The binder covers a largely nonpolar surface of N-formylglutamate deformylase: a helix face rich in alanine and, beside it, a proline-rich N-terminal segment that runs into a short strand. The helix has mostly small side chains here, leaving room for larger ones from the binder.

Target sequence: MDAPQPPFWIVPADAGRATPLVFASPHSGDLYPEDMGTTASARAVRSAEDAAVDQLIDCGPGEGASLIAARVGRAYVDLNRAPDEWDPALIVDAVAPRASAKAQAGYGVVARLAGDGTPLYGRRLTRAEAEARVARVHAPYHAALAGMMQATRTRFGRAVLIDWHSMPARATNGVVDVVLGDRHGTSCEALLMRRLRRLFEAQGLTVGLNRPYAGGYATQTWGRPDEGFQAVQVELSRGLYWDEAAWAPSPGWKRCRSALRRVIAELCADQRA

Starting 73-residue minibinder: MKAKVEYDEKGNPIVRFLDEELKKFFGEELVLIQDPAKTYKDTNYYLFQFKNSIVLIGISKEGEVVVWIVYRR

The two are predicted to dock like this:
């Protein structure tokens, strides 16, 4: 039986080295299903990707963090939005969810705008089309993530999600290399945030906290420390590793990847202790 | 209907395949990793170990089945 290609991949932690850490890369996918029906160029569609973040963190399983990574591109369906976070300007007859500034700005669970602000469609989408994307990609991804998190908590008494992302360098005016989001102190223990900051700073990277990114849907969902679930969102500046004009790795790629390998090794070692 | 869920003596879910190709492919080698962790629009999702792979199986109330082999090699 040949199964179709999944909308995401899982890489379990190496046997005998597993830790409470779960890594997610929800926006590094670059597969765009044929039913997308976008009028935007391929480059515009891809401009929303957290390019190659899954590759930057792929040492995680070897160090003891399991990994889930999207294959489907963010512009098709955004895995870091709530499944009902509709944009009423795009989706015909959408029931407006509780206020979502991101959805109204064009970046709901089904995006109206590309990462560069280009409109993705010359028409509105039906409710059925949008729901099909959620059912095809969003639901199974989050089901798998939930399974990983709950199995980890059962095994270790706790589970810690690191939700890995990247941002354009302009998002912090080029001042900050890494933004850590703990939803303003609510999604994880303060010691974890302090340790993460120190680990990135030890690599010579400047760290900001919660601005401009405090954590999205996954951080909100799994940031429940009183229930044994912690979550932190990490936003890497693409200026560290990516040439956005060429849409390819920059000369900084190897240095960035090496720094992240050291951060991840130390983080995983902490969680084994 | 291609599958349904039954429960063992301890209350653990067991996927019973009614579709002959699925039954042949999986046999009785699925090992549950997690109880149903997520329901979306009448579909329950289950995460299994299958040999050296990880499989996500979604089963609707009507017995429709979605299967993903999600282990990256």
């Amino acid at each position: 039986m040949d199964a179709p290609q999944p909308p995401f991949w899982i890489v379990p932690a190496d046997a005998g080295r597993a830790t409470p850490l779960v890594f997610a890369s929800p926006h590094s996918g670059d597969l765009y299903p044929e039913d997308m029906g976008t009028t935007a160029s391929a480059r515009a569609v891809r401009s929303a990707e957290d390019a190659a973040v899954d590759q930057l963190i792929d040492c995680g399983p070897g160090e003891g963090a399991s990994l889930i990574a999207a294959r489907v591109g963010r512009a098709y369906v955004d895995l870091n939005r709530a499944p009902d976070e509709w944009d009423p300007a795009l989706i015909v007859d959408a029931v407006a969810p509780r206020a979502s500034a991101k959805a109204q700005a064009g970046y709901g669970v089904v995006a109206r705008l590309a990462g560069d602000g280009t409109p993705l469609y010359g028409r509105r989408l039906t409710r059925a089309e949008a729901e099909a994307r959620v059912a095809r990609v969003h639901a199974p991804y989050h089901a798998a993530l939930a399974g990983m998190m709950q199995a980890t908590r059962t095994r270790f008494g706790r589970a810690v999600l690191i939700d890995w992302h990247s941002m354009p360098a302009r998002a912090t005016n080029g001042v900050v290399d890494v933004v850590l989001g703990d939803r303003h102190g609510t999604s994880c223990e303060a010691l974890l945030m302090r340790r993460l900051r120190r680990l990135f700073e030890a690599q010579g990277l400047t760290v900001g906290l919660n601005r401009p990114y405090a954590g999205g849907y996954a951080t909100q969902t799994w940031g429940r420390p009183d229930e044994g679930f912690q979550a932190v969102q990490v936003e890497l500046s693409r200026g560290l590793y990516w040439d956005e004009a060429a849409w390819a790795p920059s000369p900084g790629w190897k240095r960035c990847r090496s720094a992240l390998r050291r951060v991840i090794a130390e983080l995983c070692a902490d969680q084994r202790a | 209907m291609k599958a349904k869920v039954e429960y063992d003596e301890k209350g653990n879910p067991i996927v019973r395949f009614l579709d002959e190709e699925l039954k042949k492919f999986f046999g009785e080698e699925l090992v549950l990793i997690q109880d149903p962790a997520k329901t979306y629009k009448d579909t329950n999702y289950y995460l299994f170990q299958f040999k050296n792979s990880i499989v996500l199986i979604g089963i609707s109330k009507e017995g429709e089945v979605v299967v993903w082999i999600v282990y990256r090699r």

All structures here are computed, and every verdict on binding comes from a prediction rather than a measurement. Mutations are always in the binder, and each mutant is built on the best design so far.

## Mutant 1: A37P+Y45F

A37 grazes target Q150, while Y45 lies against target A139, P140 and A143. With these mutations, the binder is predicted to bind much as before, so the starting design stays. P37 makes no lasting contact and F45 keeps the tyrosine's partners, suggesting that the hydroxyl is dispensable.

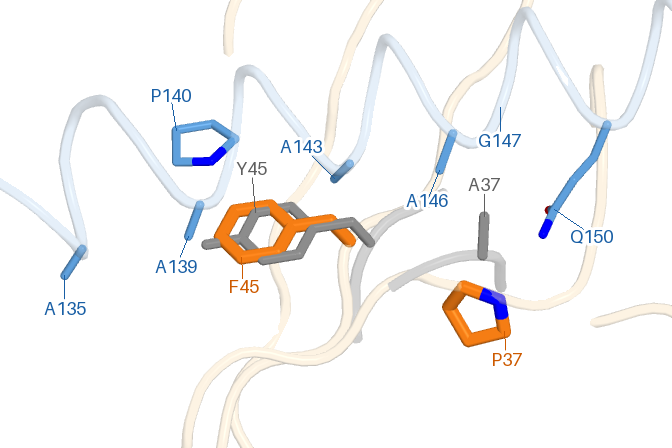
A37P+Y45F near target A139, P140, A143 and Q150, with old side chains gray, new ones orange and target residues blue. Throughout, dashed lines are the polar contacts of just the one model drawn; some don't hold up in repeat predictions, and the text doesn't count them.

## Mutant 2: L56W+I69W

L56 touches target P140 and A144, and I69 touches target A3. Versus the starting design, this mutant is predicted to be a far weaker binder. It cannot be placed reliably on the target. Tryptophan may be too bulky at either position, or both.

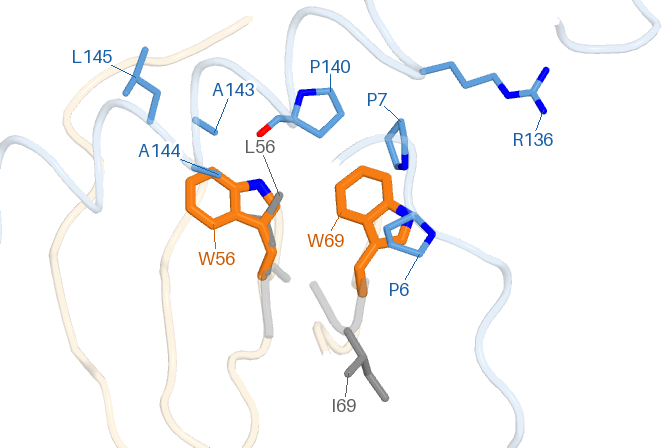
L56W+I69W laid onto the earlier pose, near target P6, P7, P140 and A144.

## Mutant 3: Y45N+R72K

Y45 covers target A139, P140 and A143; R72 rests on target W9 and shares a backbone hydrogen bond with target I10. As a result of these mutations, much predicted affinity is lost. No dependable pose emerges. Losing the ring at 45 seems a likelier cause than the conservative lysine substitution.

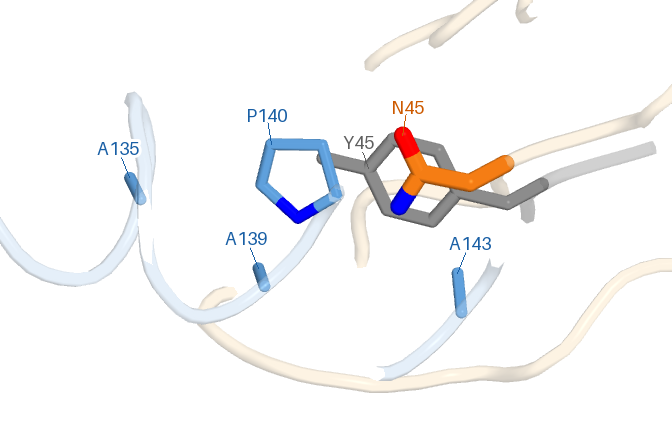
Y45N beside target A139, P140 and A143.

## Mutant 4: Y40M+W68D

Y40 sits on target V134, A135 and A139, and W68 lies along target P4 through P7. The mutant is expected to associate far less readily than the starting design. Its placement is uncertain. Aromatic rings stack well on prolines, so a small, charged aspartate is plausibly a poor substitute, though Y40M may also contribute.

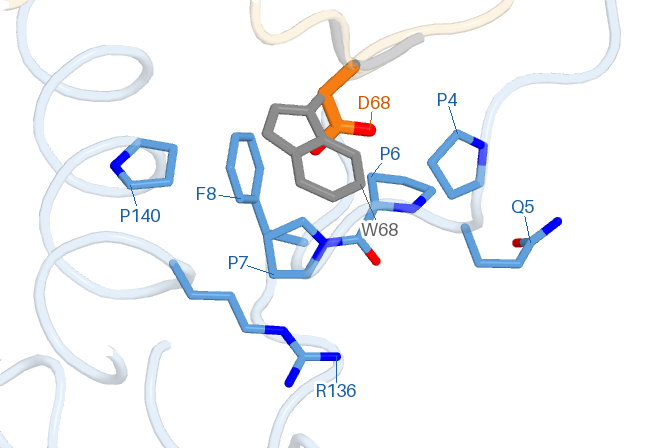
W68D laid onto the earlier pose, near target P4, Q5, P6 and P7.

## Mutant 5: P36E+W68L

P36, in a loop, has no regular target partner, while W68 spans target P4 through P7. The prediction is a far poorer binder than the starting design. No clear binding mode appears. Leucine may lack the broad face these prolines need, or removing P36 may loosen the binder's loop.

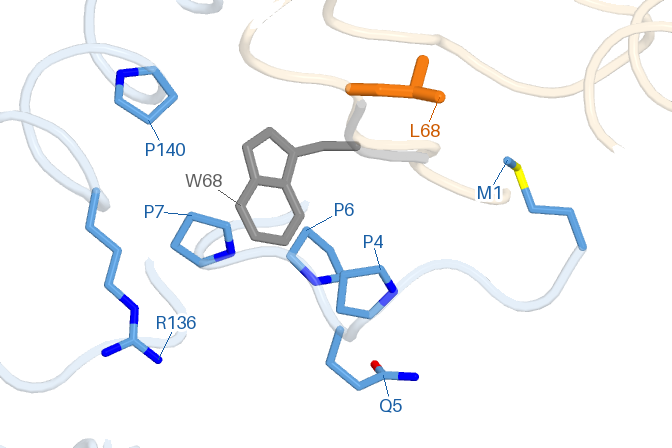
W68L laid onto the earlier pose, near target P4, P6, P7 and P140.

## Mutant 6: A37L+K41R+L47P

A37 brushes target Q150, K41 forms a salt bridge with target E131, and L47 covers target G147. The computed effect on binding is a large reduction. The pose is unresolved, but L47P is the natural suspect, since proline disrupts the hydrogen bonding of a strand.

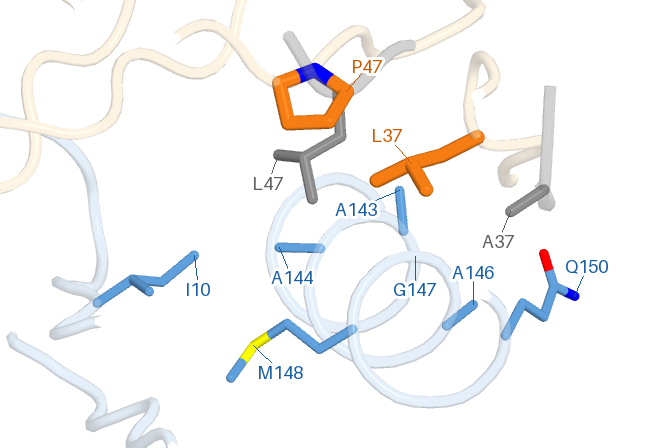
A37L+L47P near target A144, G147, M148 and Q150.

## Mutant 7: F25S+K41R+L56S

F25 touches target M1, K41 pairs with target E131, and L56 meets target P140 and A144. With these mutations, the binder is expected to bind far less avidly. It finds no convincing pose. The serines remove nonpolar bulk that probably supports the interface, the binder's fold or both.

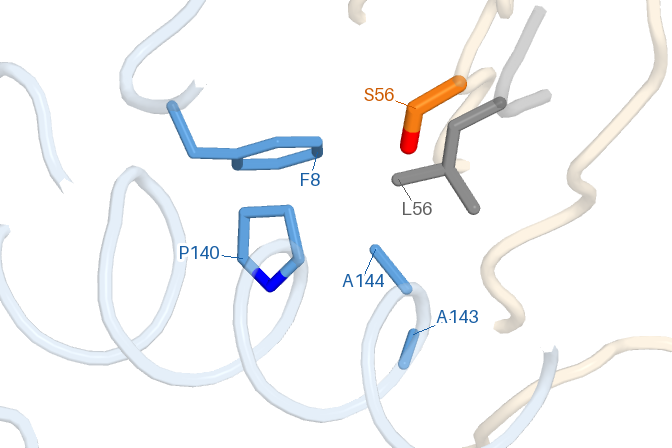
L56S near target F8, P140, A143 and A144.

## Mutant 8: Q34Y+A37Y+K41R

Q34 touches target G147 and Q150 and hydrogen-bonds to the backbone of target A151. A37 skims target Q150, and K41 pairs with target E131. Versus the starting design, this mutant is modelled as the weaker binder.

R41 keeps the salt bridge, and Y37 has no stable contact. Y34 lies on target A146, G147 and Q150, and its hydrogen bond now goes to Q150. Losing the bond to target A151 may matter, but the contacts give no clear explanation.

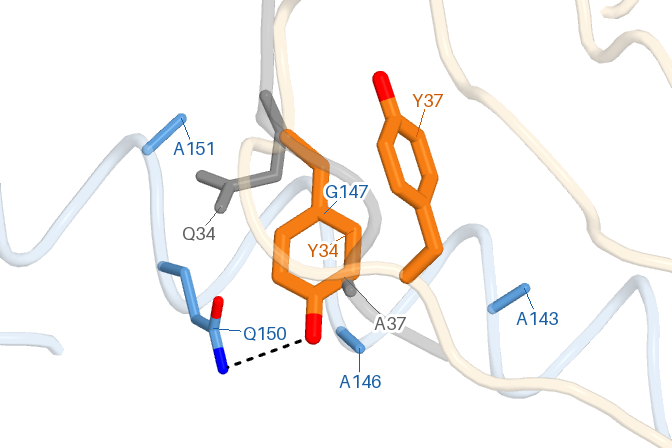
Q34Y+A37Y near target A146, G147, Q150 and A151.

## Mutant 9: Y71S+R72K

In the binder's tail, Y71 leans on target P12, and R72 contacts target W9 and the I10 backbone. As a result of these mutations, predicted affinity is gained, and both are carried forward.

S71 only grazes target W9 and I10, while K72 preserves the arginine's contacts. Binder W68 trades target Q5 for P140. A less bulky tail may let the binder settle better, though neither mutation can take sole credit.

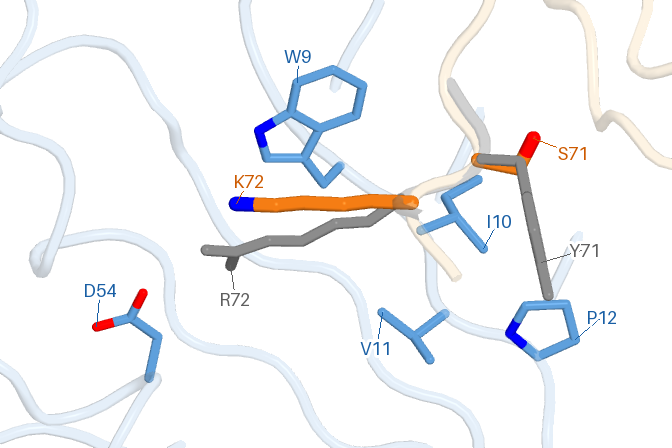
Y71S+R72K beside target W9, I10 and P12.

## Mutant 10: Q34S+V70E

Q34 touches target G147 and Q150; V70 nestles against target F8 and I10 and bonds backbone to backbone with the latter. The mutant is predicted to associate far less readily than the best design so far. It has no trustworthy pose. Burying a glutamate among nonpolar side chains is a plausible cause, although Q34S may add to it.

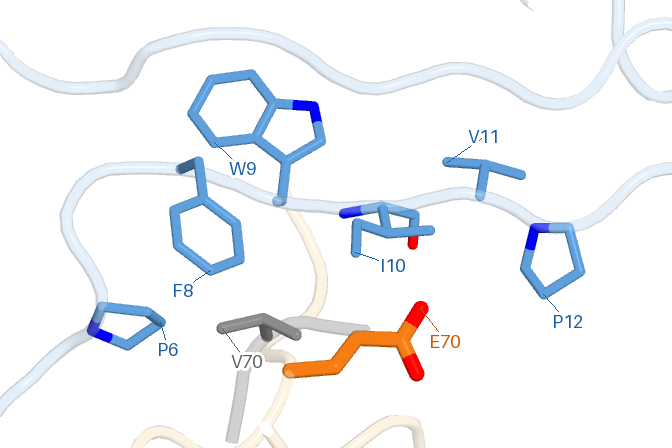
V70E near target P6, F8 and I10.

## Mutant 11: F26L+V67R

F26 contacts target M1, and V67 lightly touches target A3 and P4. This is computed to be a far poorer binder than the best design so far. Neither new residue holds a contact. Binder L56 gains target A144, but binder L22 leaves target M1 and binder K72 loses its backbone bond to target I10. Such scattered changes suggest that the binder shifts.

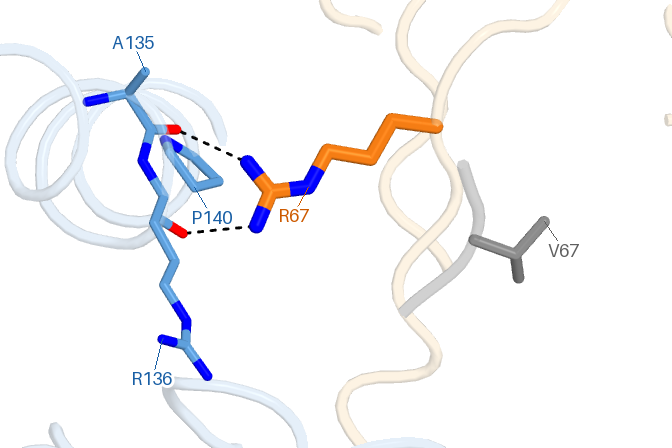
V67R near target A135, R136 and P140, with the old binder laid onto the new pose.

## Mutant 12: D35E+K38Y

Neither D35, in a loop, nor K38, on a strand, consistently touches the target in the best design so far. The predicted effect on binding is a large improvement, and both mutations are kept.

E35 remains free of the target, but Y38 now covers target A139, H142 and A143, while binder L56 loses target F8. A ring lying over small helix residues is the likely benefit, though K38Y is not tested alone.

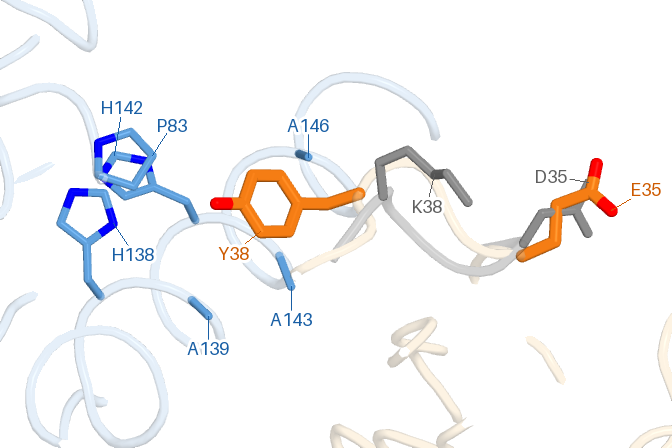
D35E+K38Y near target A139, H142, A143 and A146.

## Mutant 13: A37Q+W68Y

A37 now rests on target A146 and Q150, and W68 on target P4 through P7. With these mutations, the binder is expected to bind about as avidly as before, and neither is kept. Q37 retains the alanine's partners, and Y68 meets target P7 and P140. Another aromatic ring can apparently serve among these prolines.

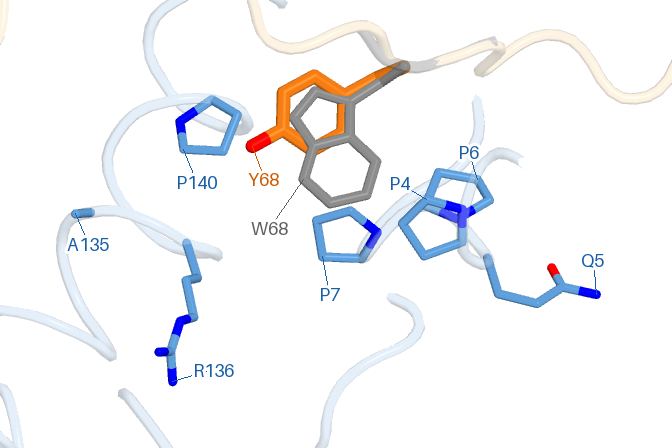
W68Y near target P6, P7 and P140.

## Mutant 14: M1E+I33E+F50H

The binder's M1 and F50 have no persistent target contact, and I33 just reaches target A151. The prediction is a better binder than the best design so far, so all three mutations are carried forward.

None of the new residues steadily touches the target. Binder A37 gains a backbone hydrogen bond to target Q150, and binder L47 adds target A144 and M148, while binder F25 and Q34 lose their packing against the target. The benefit seems indirect, and its source is unclear.

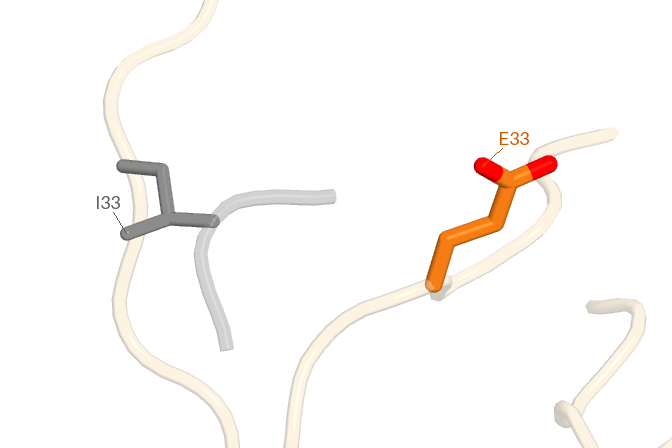
I33E, with the old binder laid onto the new pose and no target residue close enough to draw.

## Mutant 15: L47S+W68S

L47 covers target A144, G147 and M148, and W68 sits against target P6, P7 and P140. Versus the best design so far, this mutant is predicted to be far weaker.

Both serines make only glancing contact. The tail rearranges: binder V70 loses its backbone bond to target I10, binder S71 takes one up, and new bonds reach target R71. Binder I54 and L56 also lose packing. The new hydrogen bonds apparently cannot replace the lost nonpolar surface.

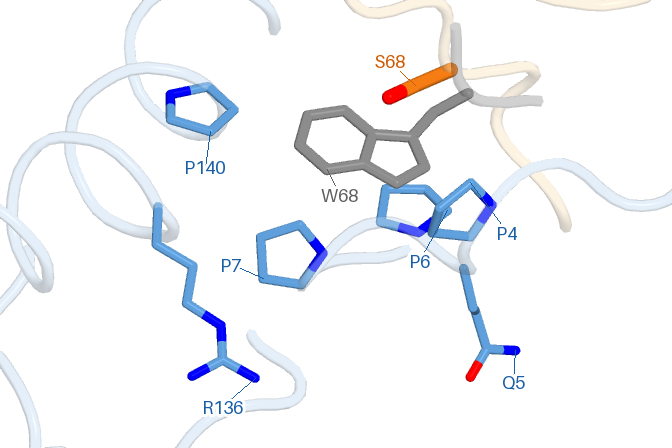
W68S near target P6, P7 and P140.

## What this target wants

The best design overall is mutant 14, which carries M1E+I33E+D35E+K38Y+F50H+Y71S+R72K. It is predicted to bind far better than the starting design, with a confidently modelled interface.

Final sequence: EKAKVEYDEKGNPIVRFLDEELKKFFGEELVLEQEPAYTYKDTNYYLFQHKNSIVLIGISKEGEVVVWIVSKR

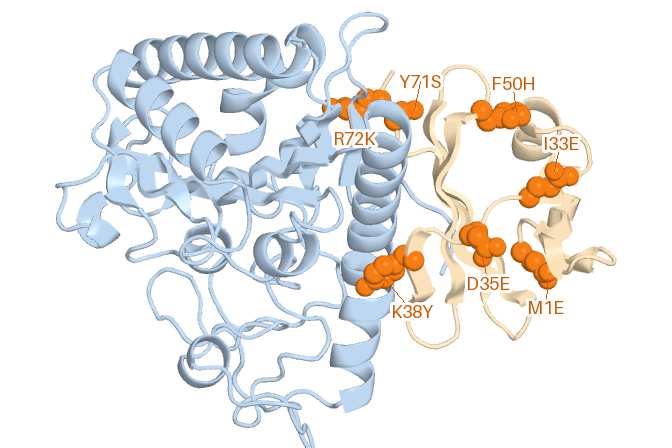
The final complex, with the target pale blue, the binder pale orange and side chains that differ from the start as orange spheres.

The predictions favor broad nonpolar cover over the target helix: aromatic rings at binder positions 38, 40 and 45, and leucines at 47 and 56, with a positive charge at 41 facing target E131. Along the target's N-terminal segment, they favor tryptophan or tyrosine at 68 against the prolines, aliphatic residues at 54 and 70 against target I10, and backbone bonds from 70 and 72 to that same residue. The tail fares well with serine at 71 and lysine at 72.

They argue against small polar or charged replacements at 45, 47, 56, 68 and 70, proline at 47, and tryptophans at 56 and 69 together. Since every mutant combines mutations, these preferences remain inferences.